# Fitting a minibinder to mitochondrial cardiolipin hydrolase

The surface this binder covered was a patchwork of helices, loops and short stretches of strand, where aromatic and aliphatic side chains lay among polar and charged ones. It belonged to mitochondrial cardiolipin hydrolase from Panheteroptera, and the starting design was a helical minibinder of 63 residues.

Target sequence: MSKYMIPSLSDSFKAKRTLLVLGGCAVSLYLINKYLDKYLAGYFLRLKRQKGLDVLGINKLLTFGVSSRPCNGHKFKEFDCGNLDCNYGRLCYMLSFIENARVSVDICIYIITAKVFGDAIINAHRRGLRVRVIADSDMSFSAQSVINDLRLNEIPTRQRMSPYIMHHKFVLIDGHILLNGSMNFTMTGAFCNWENVMITTQPEMVKAFALAFQGLWEDFAPGNKTNTQEQQQHRKKTNIQNM

Starting binder: MSSRRTRRILRHIARHPEHYSPRAREIARRALRTGSPLTRGELRFVEPAFEINLRVEVEEALR

Predicted complex (target, then binder):
């Protein structure tokens, strides 16, 4: 009968034991759930990459109009107003993708003369990124072209001596972001022309342009023998097709 | 008036300066020092920069 007179002592030991077990279970469940969340998050991101799903989800259209007039956002004459209804803001937004690149910048451009683009490209190279430039041969020799500055900075630049023009205007950032449109990388393109530039992370578009870039990169390799035949025809013909 | 997200972006830039452009670093340094809000141009610049770097960090972690 004394065992019935000590139920409070037995109950106290049971209560302490129960609390220790519940605490151990709660910690174990917390740790298991924490590790499972990390694993599942990583699995779903990898799955999204394998299926070509768009993680960043950028889809923007910039429409440049004919205007060098700054918007009201330039009170202290700052160049970047951030206003996408202003050509300055649109231009700076385009440039921000090159300036913010982490891995690579592939550029396929007909005409590049604007110093702001040249500086952004050179700075990307100085950050240790893989930078590659494909340009049109005739436009690369203009006095205002930045291609010489790119070469002086040891940026790989390829062109094809051809009677035909390379008329692309696109940039691939980190193999994931595409900028593509009508605009040459010139101050005229940004301020004196009606132009469009699409910015997208849509995986099928990015992959298609990456394949196009790589194909041109290989075709425009120095010493490619097909370049020699086109080079001879280029010397004999006018540059009317450069229009 | 900076939001919680804007402050997170600025702190990430300050903690990882090697992953950001000189302009992003200057914006973060000024804004964190003074408490001043970002201009529209500054916000338009650093917000995509953060999203790109977050994507790279996640991909690096999953290798």

All structures and binding outcomes here were computer predictions, not measurements.

## 1. Arg40 to Leu

Arg40, in the binder's third helix, rested against the target's loop residues Gly82 and Asn83. With leucine there, predicted binding was far poorer than for the starting design.

The variant could not be placed reliably on the target. Leucine probably lacked the reach and polarity this loop called for.

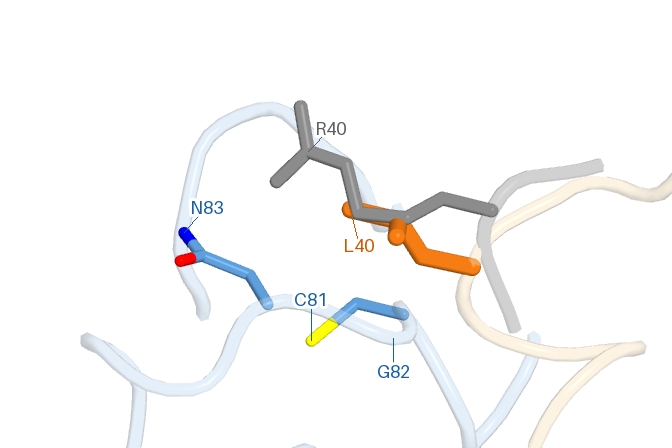
Arg40 to Leu, overlaid on the earlier pose, with the old side chain gray, the new one orange and target Cys81, Gly82 and Asn83 blue. Throughout, dashed lines are the polar contacts of just the one model drawn; some don't hold up in repeat predictions, and the text doesn't count them.

## 2. Phe45 to His

Phe45, further along that helix, lay across the target's Ser96, Glu99 and Asn100, with a backbone hydrogen bond to the last. Set against the running best, the histidine variant was a much weaker predicted binder.

No trustworthy arrangement of the complex emerged. The smaller, more polar ring may have covered this stretch of target helix less well.

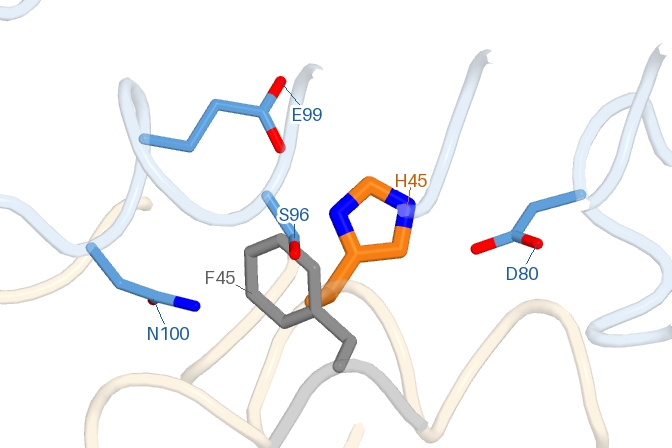
Phe45 to His, overlaid on the earlier pose, with target Asp80, Ser96, Glu99 and Asn100.

## 3. His19 to Arg

His19, in a binder loop, touched the target's Arg102. In the arginine variant, the modelled interaction was strengthened, and this became the running best.

Arg19 still lay against Arg102, despite their like charges. Elsewhere, binder Phe50 met target Leu56, binder Glu51 met target Ile58, and binder Arg55 moved from target Leu56 to Leu53. The benefit may have come from this repacking, since the local charges did not explain it.

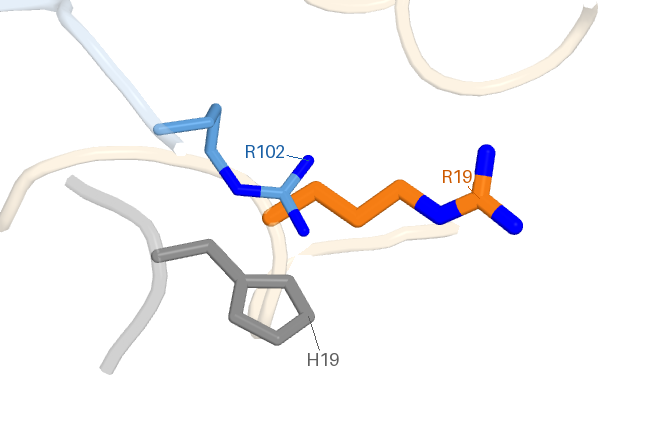
His19 to Arg beside target Arg102.

## 4. Glu57 to Lys

Glu57, in the binder's third helix, had no lasting contact with the target. When it became lysine, binding was predicted to be far poorer.

The binder found no dependable position, so contacts offered no explanation. One possibility was that the reversed charge repelled nearby basic residues, such as the target's Lys38 and Arg49.

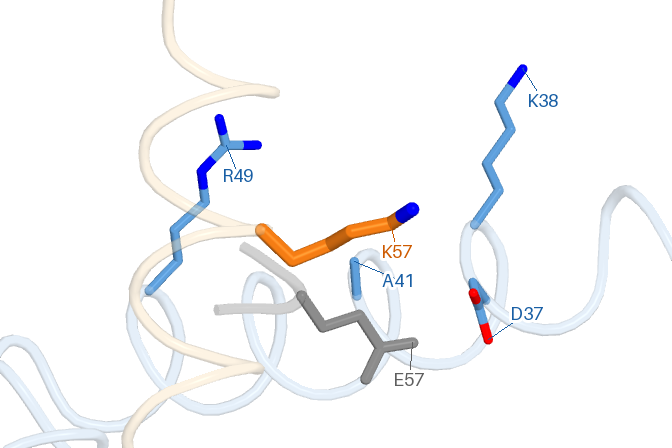
Glu57 to Lys with target Asp37, Lys38, Ala41 and Arg49.

## 5. Glu51 to Leu

Glu51, midway along the third helix, leaned on the target's Ile58. The leucine variant was computed to bind much more weakly than the running best.

Leu51 reached both Leu56 and Ile58 on the target, but the binder shifted. It gained contacts, including hydrogen bonds to target Tyr93 and His176, while its Arg40, Phe45 and Phe50 lost their packing against target Asn83, Asn100 and Leu56, respectively. A local hydrophobic match apparently cost the wider fit.

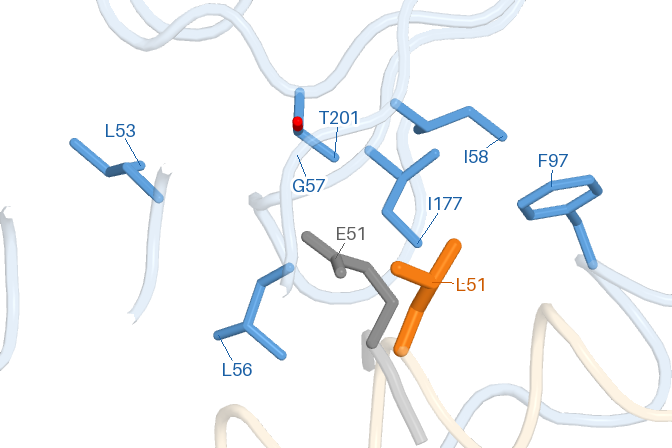
Glu51 to Leu among target residues including Leu56, Ile58, Phe97 and Ile177.

## 6. Pro48 to Val

Pro48 sat within the third helix, against the target's Tyr93 and Phe97. In the valine variant, the predicted interaction was greatly strengthened, and the change joined Arg19 in the running best.

Val48 kept both aromatic contacts and added target Ser96. Binder Arg23 gained a salt bridge to target Glu99, and binder Arg19 and Arg44 no longer crowded like charges. Valine probably fitted this patch better while restoring the helix-stabilizing backbone NH that proline lacks.

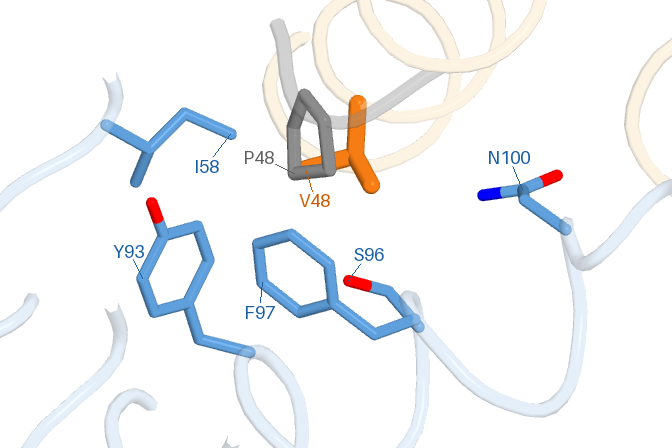
Pro48 to Val with target Ile58, Tyr93, Ser96, Phe97 and Asn100.

## 7. Ser21 to Pro

Ser21, in a binder loop, only grazed the target's Glu99, Asn100 and Arg127. With proline in its place, expected binding was comparable, and serine stayed.

Pro21 sat more closely against all three. Its nonpolar ring presumably had little to offer such polar partners.

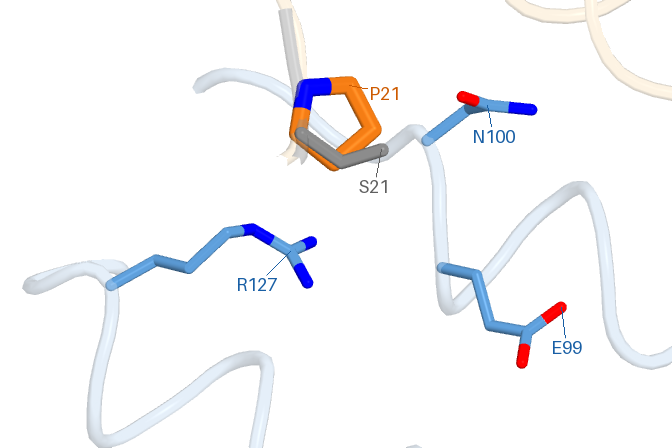
Ser21 to Pro near target Glu99, Asn100 and Arg127.

## 8. Ala61 to Pro

Ala61, near the end of the third helix, brushed the target's Arg46. Compared with the running best, the proline variant was a weaker binder in the prediction.

Pro61 held no consistent contact. Despite some gains nearby, binder Leu54 parted from target Leu56, and binder Arg55 from target Thr201. Proline likely distorted the helix's last turn.

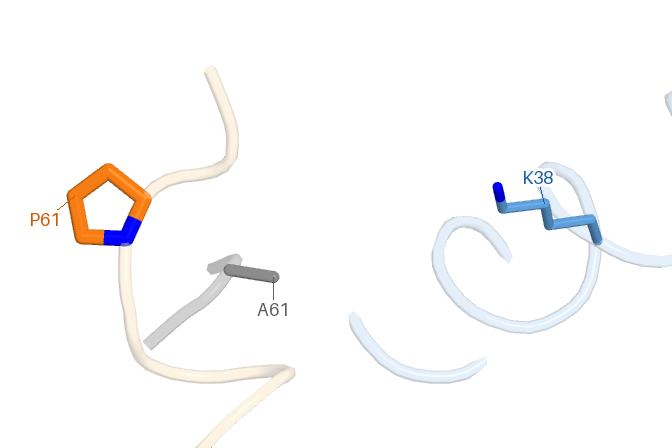
Ala61 to Pro with target Lys38.

## 9. Arg63 to Glu

Arg63, the binder's terminal residue, had no regular partner on the target. In the glutamate variant, the computed interaction was preserved, and the change was not kept.

Glu63 just reached target Arg46, and binder Val58 picked up target Leu45. The chain end may have been too mobile for the opposite charges to pair usefully.

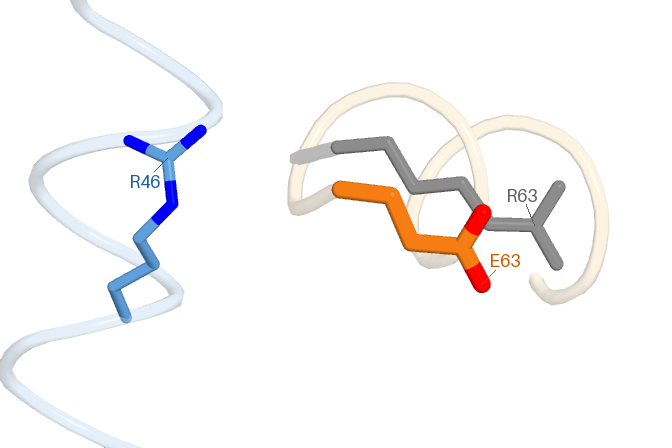
Arg63 to Glu near target Arg46.

## 10. Val58 to Thr

Val58, late in the third helix, made only glancing contact with the target's Leu56. With threonine substituted, predicted binding was similar, so valine remained.

Thr58 had no persistent contact, and the charge of binder Arg19 again approached target Arg102. A swap of similar size at the interface's edge probably disturbed little.

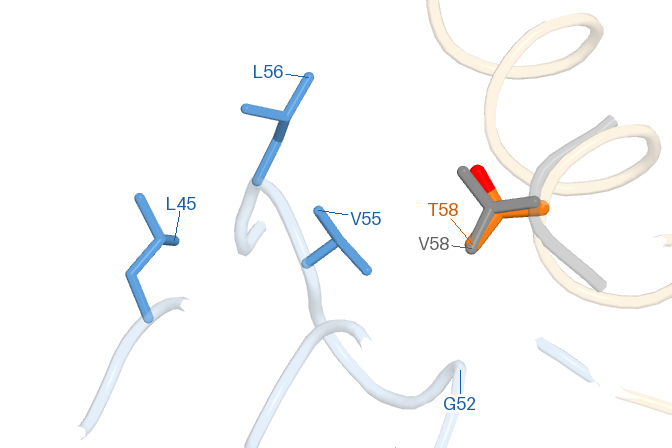
Val58 to Thr with target Leu45, Gly52, Val55 and Leu56.

## 11. Val56 to Asp

The binder's Val56, also in the third helix, pressed against the target's Arg102. The aspartate variant was modelled as a weaker binder than the running best.

Asp56 did form a salt bridge with Arg102, which also met binder Ile52 and Asn53 and neared the like charge of binder Arg19. Meanwhile, binder Leu54 and Arg55 lost target Leu56 and Thr201, respectively. Those losses, plus the cost of stripping water from aspartate, may have outweighed the new pairing.

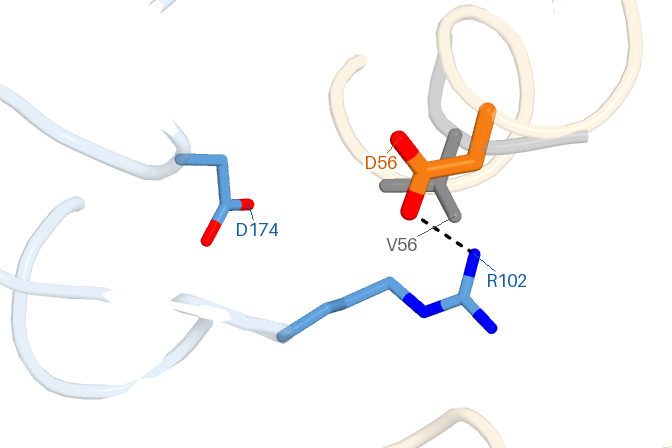
Val56 to Asp beside target Arg102 and Asp174.

## 12. Leu54 to Ile

Leu54, in the third helix, touched the target's loop residue Leu56. In the isoleucine variant, the predicted interaction was maintained, leaving the running best unchanged.

Ile54 no longer held that contact, suggesting it had contributed little by itself.

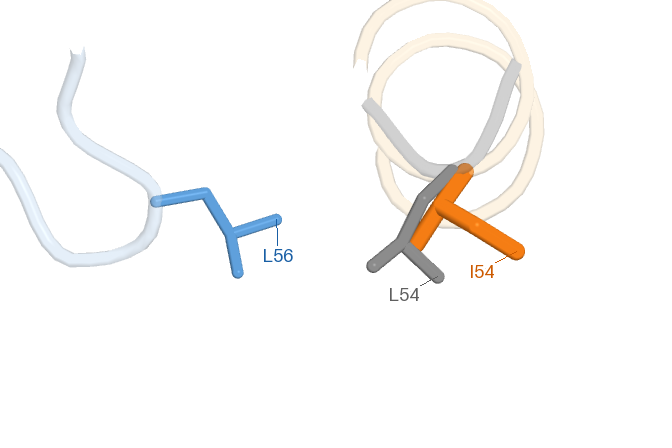
Leu54 to Ile near target Leu56.

## 13. Ala49 to Met

Ala49 tucked the middle of the third helix against the target's Asn100. When it became methionine, binding was expected to be far poorer.

No convincing bound position was found. Most likely the space suited a methyl group, and the longer side chain held the two helices apart.

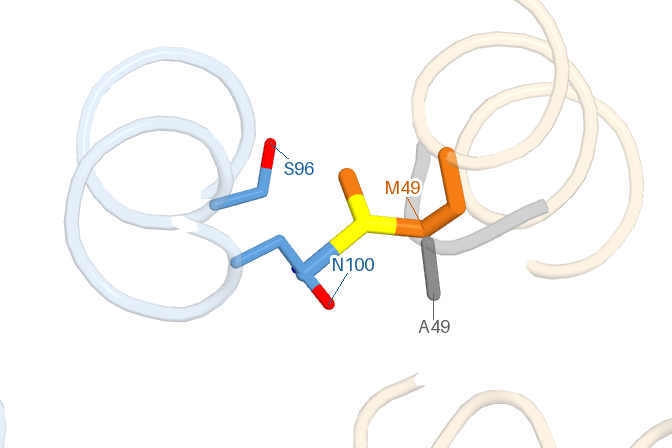
Ala49 to Met with target Ser96 and Asn100.

## 14. Glu59 to Ala

Glu59, toward the end of the third helix, formed a salt bridge with the target's Arg49 and touched its His176. The alanine variant was predicted to bind about as well as the running best and was not carried forward.

Ala59 lost the bridge and only skimmed His176. A new salt bridge between binder Glu57 and target Arg102 may have compensated.

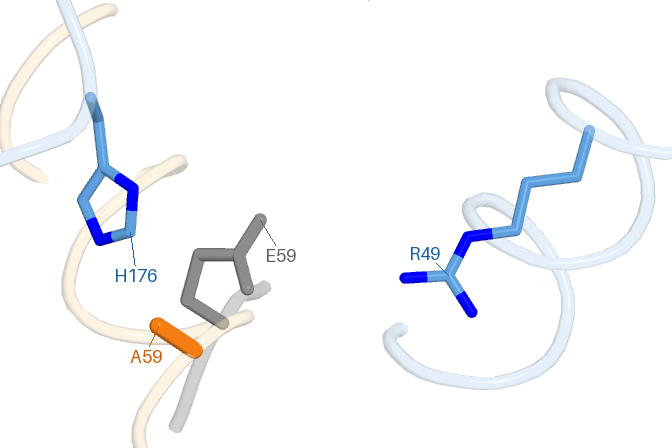
Glu59 to Ala with target Arg49 and His176.

## 15. Leu54 to Met

The binder's Leu54, still resting on target Leu56, was changed to methionine. In this variant, the modelled interaction was preserved, and leucine stayed.

Met54 found no stable partner, and binder Arg55 lost its packing against target His176. As with isoleucine, the contact at this position seemed dispensable.

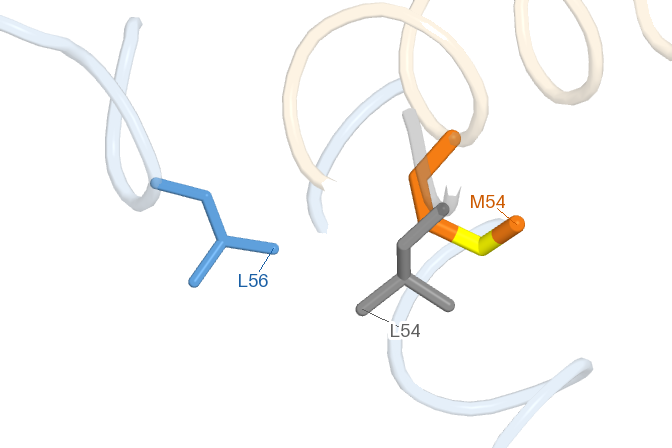
Leu54 to Met near target Leu56.

## The overall best design

The best design carried His19 to Arg and Pro48 to Val. Its interface was modelled with confidence, and its predicted binding was far better than the starting design's.

Final binder: MSSRRTRRILRHIARHPERYSPRAREIARRALRTGSPLTRGELRFVEVAFEINLRVEVEEALR

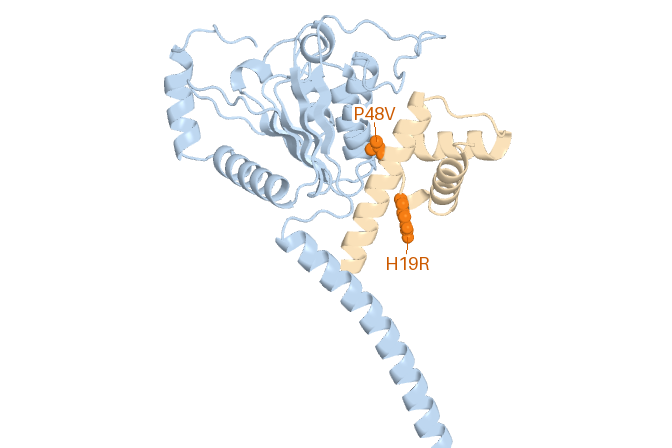
The final complex, with the target pale blue, the binder pale orange and the changed side chains, Arg19 and Val48, as orange spheres.

## What this target wanted

The predictions favored an interface carried by the binder's third helix. Its center needed a nonpolar aromatic ring at 45, a compact hydrophobic side chain at 48 and a small one at 49, together covering the target helix from Tyr93 to Asn100. Around that center, they favored binder Arg40 against the target's Gly82 loop, binder Arg19 and Val56 beside target Arg102, and glutamates at binder positions 51 and 57.

Binder positions 21, 54, 58, 59 and 63 tolerated the changes tried. The predictions argued against helical proline at 48 or 61, bulk at 49, histidine at 45, leucine at 40 or 51, aspartate at 56 and lysine at 57. An added salt bridge or hydrophobic contact appeared to matter less than keeping the whole helix well seated.